Student: The target is 7-methyl-GTP pyrophosphatase from Escherichia coli.

Target sequence: MPKLILASTSPWRRALLEKLQISFECAAPEVDETPRSDESPRQLVLRLAQEKAQSLASRYPDHLIIGSDQVCVLDGEITGKPLTEENARLQLRKASGNIVTFYTGLALFNSANGHLQTEVEPFDVHFRHLSEAEIDNYVRKEHPLHCAGSFKSEGFGITLFERLEGRDPNTLVGLPLIALCQMLRREGKNPLMG

Starting nanobody: EVQLLESGGGEVQPGGSLRLSCAASGFTISDYDISWYRQAPGKQREWVSIIFDFGLPLYAESVKGRFTISRDNAKNTLYLQMSSLRAEDTAVYYCARQETIGGTTIISPEYAYWGQGTLVTVKP

Backbone model:
């Protein structure tokens, strides 16, 4: 049975993968994350997920290597971390009464035989209409300056939503676990069996 | 009746170039994820490149920067432009239509419809 590597240094993705109760290690992928000018959000995350997984293949032979990448799309634009309170308020104004879509790419690469599985999973966050006071208070209370889209769905961000729409709530956080379990089963690594 | 017919193989010197073609019939190539694989003598069949139905190309690390996958939808034909060829690139090259199951593209030999193959020989 190949050992499992998560090609990420994200503590959030590590915590999500721990839910599967299987042994794994984390390693930093070596990837240029610069978007290409002709890439859609789906194309970008699919490519980066695959590249992250493959970047570790020579260092980790005989491993199942998990790669993932995520973008937040608001008003048709890839939206990054706000980094300032002013930008966070701006992102939340754009999100108010709107749908914010997260696209998460997932790749599982078997370095023993070169087999690859890839998928892109969308997750829609439906925002209710927000007042300026609500936006100001949310930013002050949650301080979401390092969260793309300026909210944390697992925290106080639940107060901002009309509804959440997607296959897997873990996808919104950063790792599509239902999809990953399907990929792992095809590679003979069922979390329920071991 | 899905058919894939590769052509363009031959002998080439190290550092040389070749362009492989894969003519598809019985389906529209732009509706599917289409791969190139190769199999050297005594080796397992190995994935080389894929172009997804939405146009994104991906490459195995061993060929990245040297090979370019493309397609001509009007001719229903897939191409592999190979450059900077090395002795280890000697193989029978196959094009393959990959399967998608439950939204997952599975890039492995068991989940593909295969062509007949074309031989590429890079002289020592």

All structures and effects here come from computation, not from laboratory measurement.

What do T105M and S108Y do in the binder's CDR3, numbering sequentially along each chain?

Tutor: They are predicted to impair binding severely. In the starting design, our reference, T105 hydrogen-bonds backbone to backbone with target strand residue T118, and S108 rests against target H115. The edited binder cannot be placed reliably. Larger side chains may crowd this close pairing, though neither edit can be blamed alone.

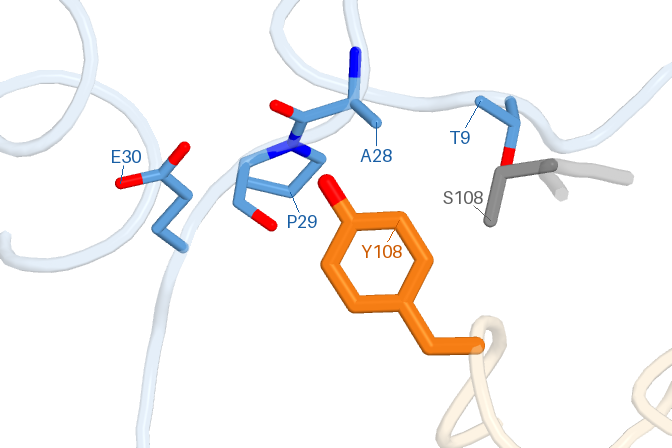
S108Y near target T9, P29 and E30, with the old binder laid onto the new pose, the old side chain gray, the new one orange and target residues blue. The close-ups each come from a single predicted structure, whose polar contacts are dashed; the text goes by what most predictions agree on, which may be fewer bonds.

Student: What about I101W, G102R and I107L in the same loop?

Tutor: Predicted affinity falls sharply. In the reference, I101 grazes target R186, G102 grazes target E119 and R167, and I107 lies against target L116 with their backbones hydrogen-bonded. No dependable pose remains. Added bulk and a positive charge near target arginines are plausible causes.

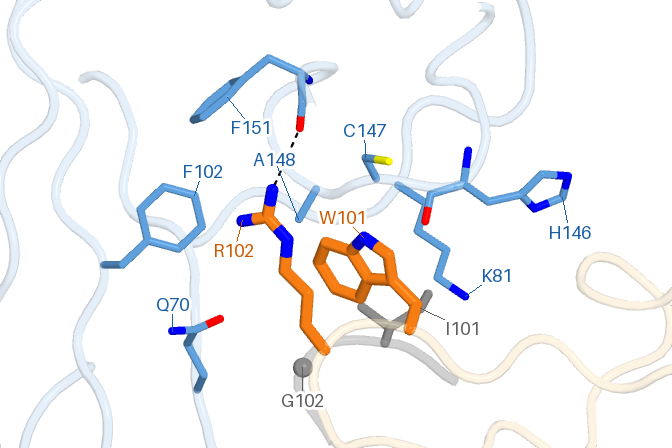
G102R and I101W near target K81, H146 and F151, with the old binder overlaid on the new pose.

Student: And F54S alone, in CDR2?

Tutor: That design is predicted to bind far more weakly. F54 sits against target helix residues Q43 and L46 and makes a backbone hydrogen bond to Q43. With serine, the binder's placement becomes uncertain, suggesting that the large nonpolar ring helps anchor it.

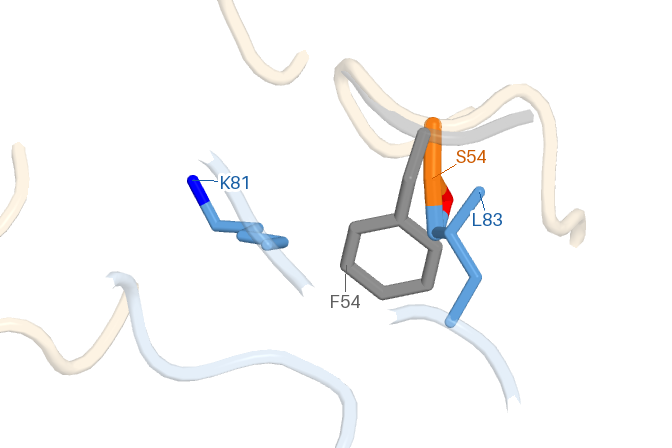
F54S near target K81 and L83, with the old binder superposed on the new pose.

Student: How does Y32N in CDR1 fare with L56A in CDR2?

Tutor: Predicted binding is stronger, and this becomes the reference. Position 32 has no stable target contact before or after. L56 touches target Q43, L46 and R47, whereas alanine reaches only Q43, and binder Y59 gains a backbone hydrogen bond to target Q50. A smaller side chain may let CDR2 settle better against the helix, but this step does not separate the edits.

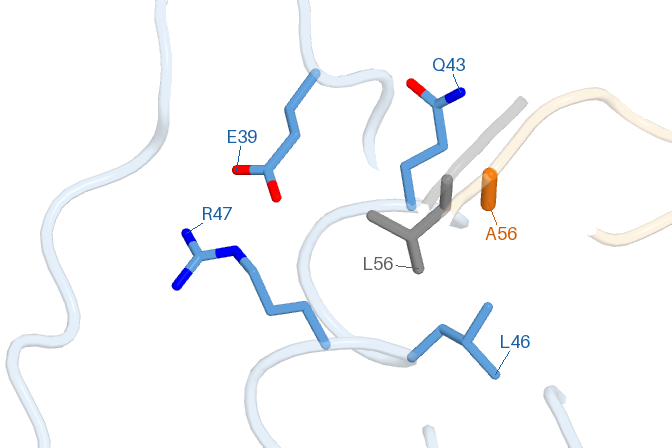
L56A beside target E39, Q43, L46 and R47.

Student: What does D53T do in CDR2?

Tutor: Predicted affinity is about the same, so the reference stays. Neither side chain engages the target steadily, which may be why removing the charge matters little.

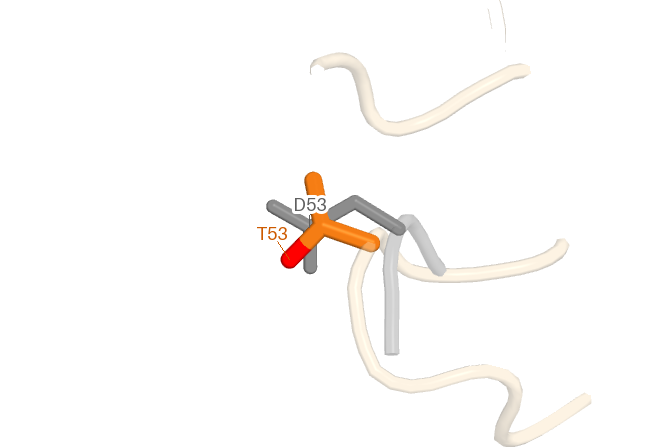
D53T, with no target residue near enough to draw.

Student: And I101Q in CDR3?

Tutor: Predicted binding is essentially unchanged, and the edit is not kept. I101 now has a backbone hydrogen bond to target R186; glutamine retains it and adds another hydrogen bond there. The new bond may only repay the cost of taking polar groups out of water.

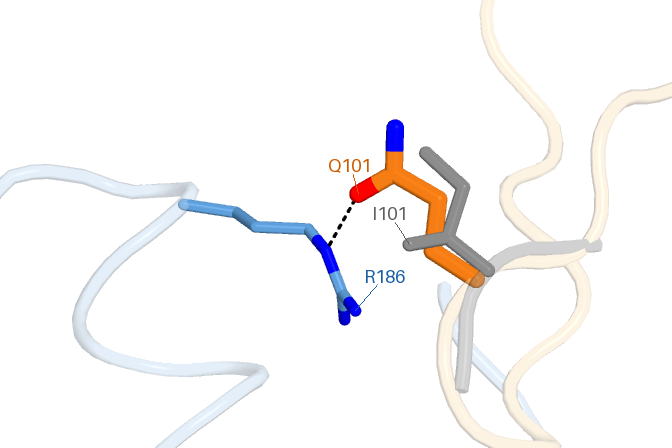
I101Q beside target R186.

Student: What happens with I29F and I34M in CDR1, plus P57K in CDR2?

Tutor: Together they are predicted to boost binding, and all enter the reference. None of these positions contacts the target consistently, before or after. Binder F54 recovers a backbone hydrogen bond to target Q43, while binder Y59 loses its bond to target Q50. The benefit may come indirectly through loop shape, but the contacts do not explain it.

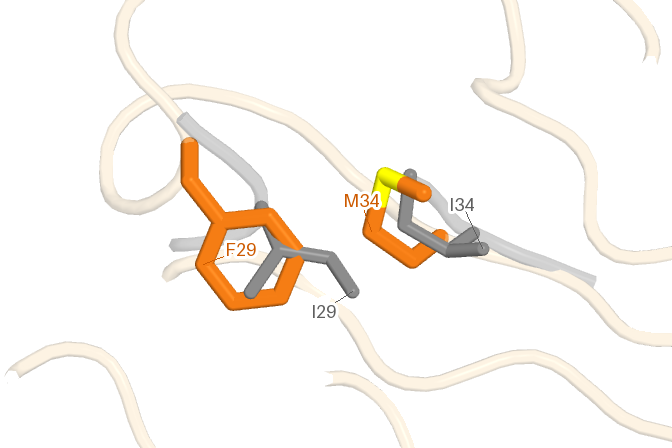
I29F and I34M, with no target residue within drawing range.

Student: Suppose the next step is N32S with A56L?

Tutor: Predicted affinity falls. Position 32 still makes no lasting contact. Leucine reaches target L46 and R47 again, alongside Q43, but binder F52 leaves target T118, binder L58 leaves target R47, and binder K64 loses its salt bridge to target E51. Leucine seems to gain contacts at other residues' expense.

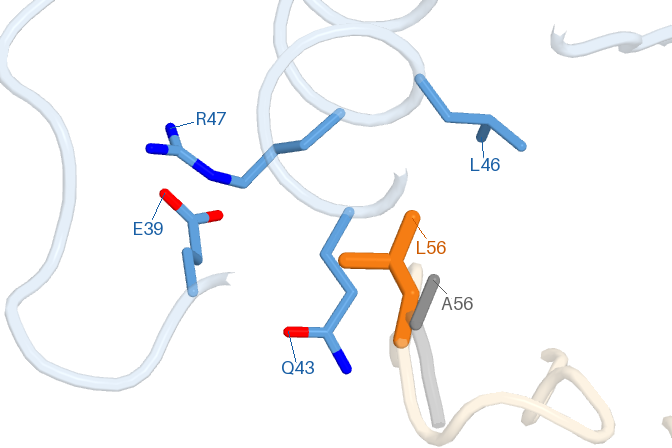
A56L among target E39, Q43, L46 and R47.

Student: And A56L by itself?

Tutor: It is predicted to diminish binding, which isolates a preference for alanine over leucine. Leucine makes the same extra contacts, and binder Y59 gains a backbone hydrogen bond to target Q54. However, binder F52 loses target T118, and binder F54 loses target R42 and L46. The bulk probably keeps those aromatic rings from seating well.

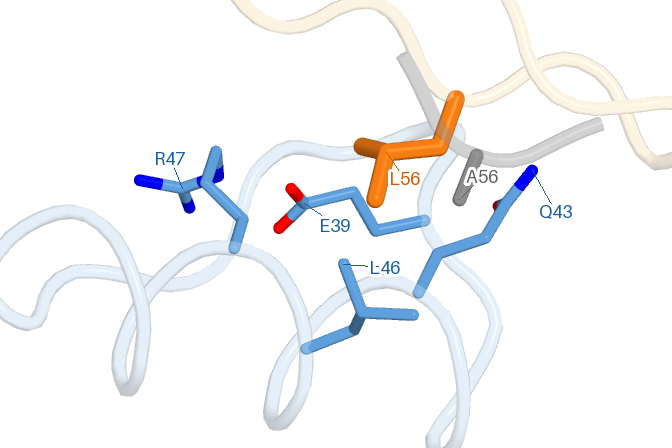
The single edit A56L with target E39, Q43, L46 and R47.

Student: Back in CDR3, what about T104Q and I106H?

Tutor: Predicted binding is much weaker. T104 fits against target Q117 and M183 and hydrogen-bonds to E119, while binder I106 leans on target Q117 and R186. The variant has no trustworthy pose. Compact, branched side chains may suit this spot between strand and helix better than longer polar ones.

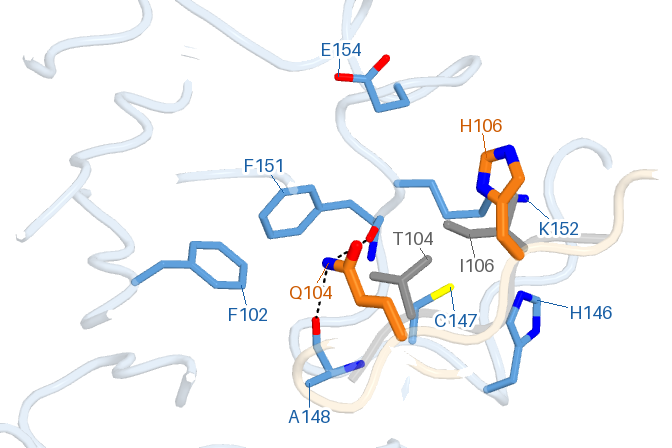
T104Q and I106H near target H146, F151 and E154, with the old binder laid onto the new pose.

Student: How about A56V in CDR2 with G102D in CDR3?

Tutor: The pair is predicted to impair binding greatly. Valine touches target L46 as well as Q43, but binder F54 loses target R42, binder L58 loses target R47, and the salt bridge to target E51 breaks. Aspartate, like glycine, only skims target E119, R167 and Q182, and now R186 too. Crowding at 56 or negative charge near E119 could each contribute.

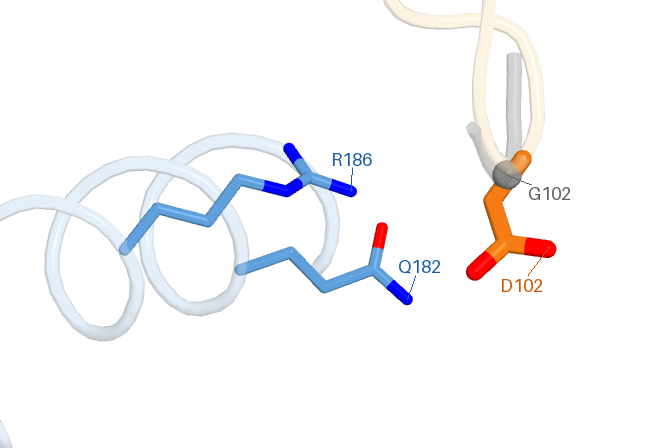
G102D near target Q182 and R186.

Student: What do K57L in CDR2 and T100V in CDR3 do?

Tutor: They leave predicted affinity roughly level, so the reference stands. Neither position holds a target contact in either form, although binder I101 now settles against target R186. Lysine's charge at 57 therefore looks dispensable.

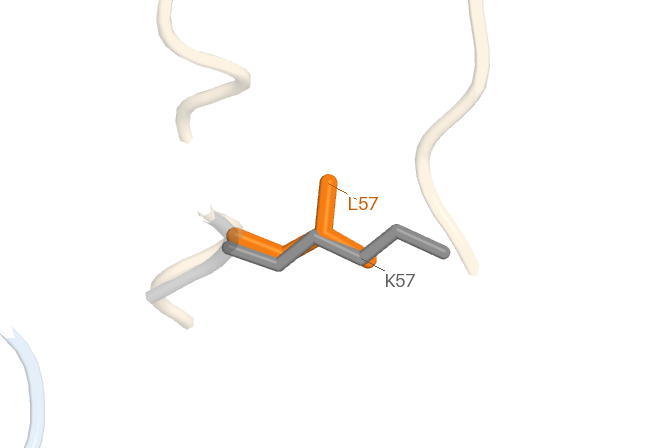
K57L, with no target residue close enough to show.

Student: What if F29I, A56L and K57P restore those starting residues?

Tutor: The nanobody is then predicted to bind more weakly. Positions 29 and 57 remain without stable contacts, and leucine again spreads from target Q43 onto L46 and R47. Binder F52 loses target T118, binder T104 loses target Q117, and the salt bridge to target E51 goes. A56L alone could account for the direction, so this says little about the other edits.

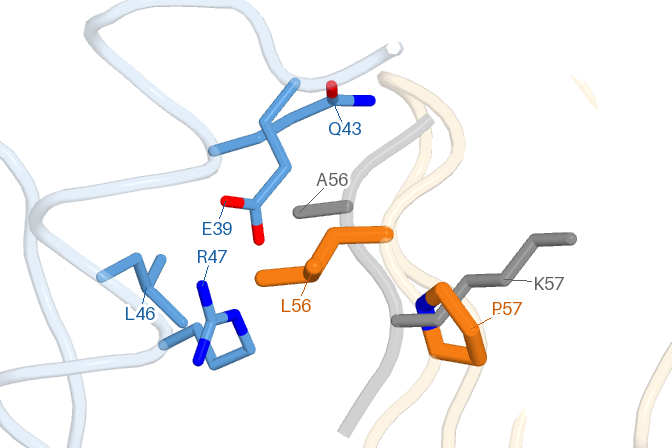
A56L and K57P with target E39, Q43, L46 and R47.

Student: And the single reversion M34I in CDR1?

Tutor: Predicted affinity rises slightly, making this the reference. Neither residue touches the target steadily. Binder T104 loses its backbone hydrogen bond to target E119, and binder I106 loses contact with target Q117, so the contacts do not explain the gain. It does suggest that the earlier benefit came from I29F, P57K or both.

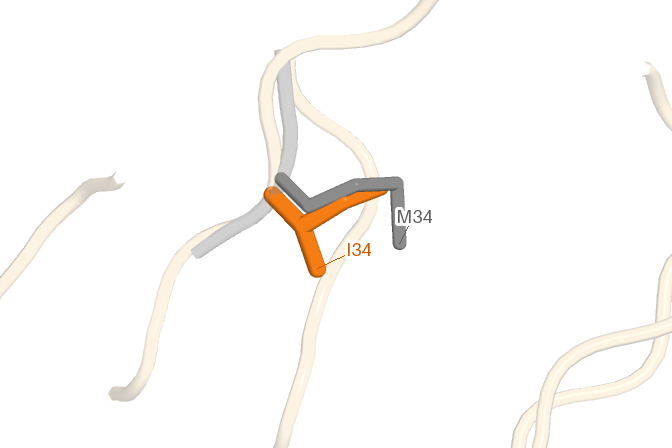
M34I, with no target residue near enough to appear.

Student: What comes of F54T and A56H in CDR2?

Tutor: They are predicted to diminish binding drastically. F54 covers target R42, Q43 and L46, and binder A56 tucks against Q43; afterwards no reliable arrangement emerges. Removing the ring and enlarging position 56 both echo earlier setbacks, though their shares here are unknown.

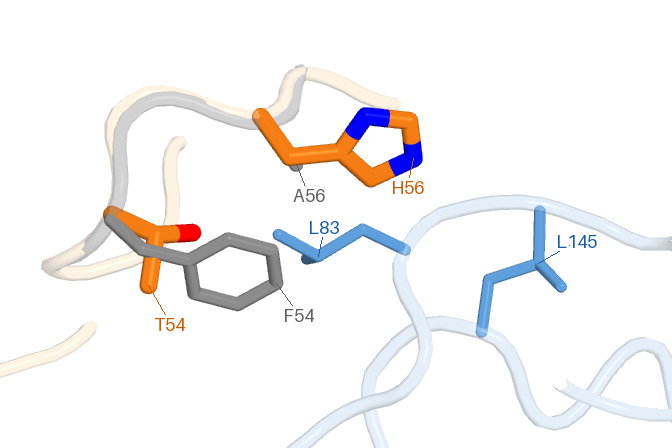
F54T and A56H near target L83 and L145, with the old binder overlaid on the new pose.

Student: And L58T in CDR2, with I107V and S108K in CDR3?

Tutor: Predicted binding is far weaker. In the reference, L58 lies along target R47 and Q50, I107 pairs with target L116, and S108 meets target H115. The new pose is too uncertain to read. Trimming nonpolar side chains may cost packing, and lysine may be too long for its place.

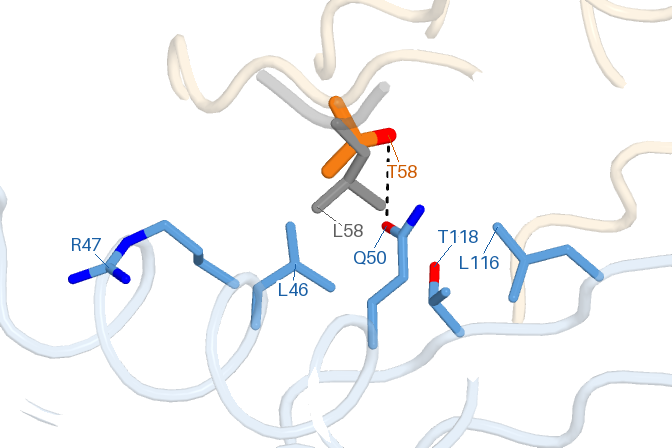
L58T with target L46, R47, Q50, L116 and T118.

Student: How does A56V do when paired with T104H?

Tutor: Predicted affinity falls steeply. A56 normally touches target Q43, while T104 contacts target Q117 and M183 and hydrogen-bonds to E119. The edited binder finds no convincing placement. Both edits add bulk where space appears limited, and either could be responsible.

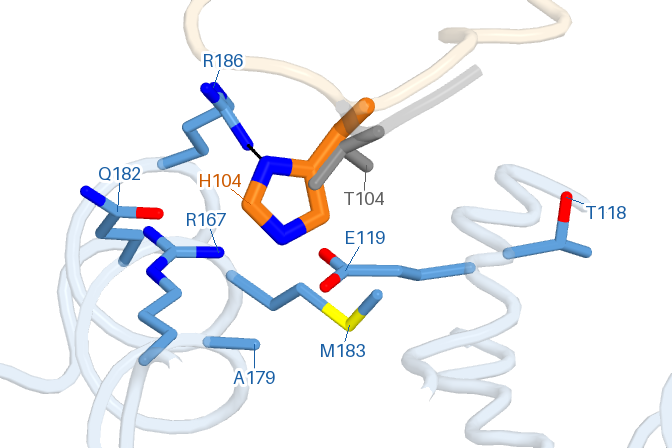
T104H among target T118, E119, M183 and R186.

Student: What about the consecutive CDR3 edits G102E, G103R and T104G?

Tutor: This variant is predicted to bind much more weakly. Glutamate loses glycine's faint contacts. Position 103 goes from brushing target T118 and E119 to pressing on E119 and P122 and pairing backbones with V120, but its arginine sits near the like charge of target R167. Glycine at 104 gives up threonine's packing and hydrogen bond, merely grazing target T118 and E119.

Elsewhere, binder E110 gains a hydrogen bond to target H115 and binder I101 and I106 gain packing, but I101's bond to target R186 goes, and binder W47 and P109 leave target L116 and H115. Repulsion and the missing threonine may outweigh the gains.

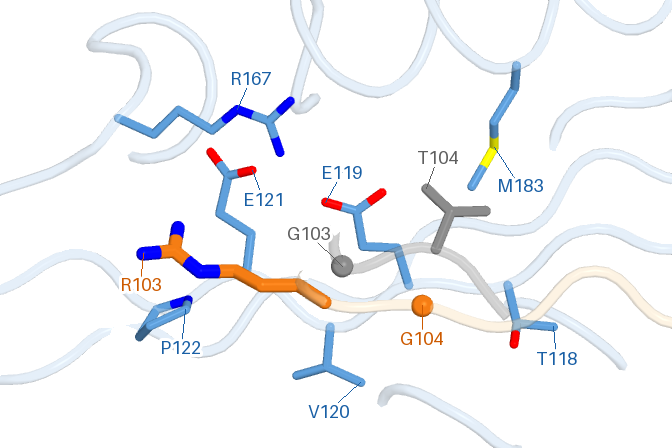
G103R and T104G with target E119, V120, P122 and R167.

Student: And N32S in CDR1 with K57P in CDR2?

Tutor: These are predicted to impair binding. Neither position has a steady target contact either way. Binder K64 and I106 gain packing against target E51 and Q117 respectively, but binder F54 loses its backbone hydrogen bond to target Q43. That bond came back when P57 was replaced, so proline may constrain CDR2 unfavorably, although N32S cannot be excluded.

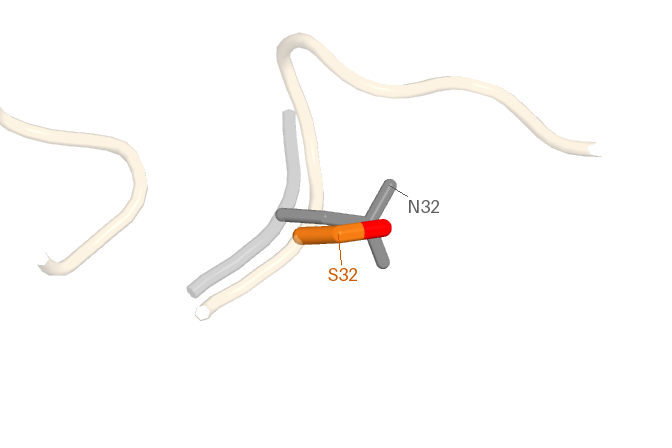
N32S, with no target residue close enough to draw.

Student: Which design comes out best overall?

Tutor: The reference reached with M34I, which carries I29F, Y32N, L56A and P57K relative to the start. It is predicted to bind far more tightly than the starting nanobody, and its interface is modelled with confidence.

Final sequence: EVQLLESGGGEVQPGGSLRLSCAASGFTFSDNDISWYRQAPGKQREWVSIIFDFGAKLYAESVKGRFTISRDNAKNTLYLQMSSLRAEDTAVYYCARQETIGGTTIISPEYAYWGQGTLVTVKP

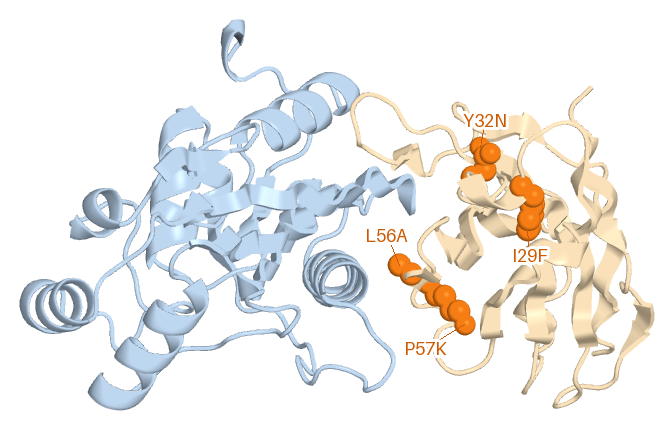
The final complex, with the target pale blue, the binder pale orange and side chains that differ from the start as orange spheres.

Student: So what does this target want from a binder?

Tutor: The predictions favor a grip on two neighboring surfaces. On the target helix from R42 to Q54, they favor a large nonpolar ring at binder position 54, supported by F52 and L58, and a small residue at 56, where alanine beats leucine despite touching less. From the binder's framework, E61 hydrogen-bonds to target Q54 and K64 forms a salt bridge with target E51, though no edit tests either.

On the target strand from H115 to E119, they favor backbone pairing through binder T105 and I107, with W47, S108 and P109 packed alongside. A compact hydrogen-bonding threonine at 104 serves target E119 and M183, and a branched nonpolar isoleucine at 106 meets target R186. These side-chain preferences are less certain, because they rest on combined edits.

The predictions argue against shrinking F54, enlarging position 56, and loading bulk or charge into the CDR3 stretch from 102 to 108. They also favor keeping F29, N32 and a residue other than proline at 57, which may help through loop shape, although their separate contributions remain unresolved.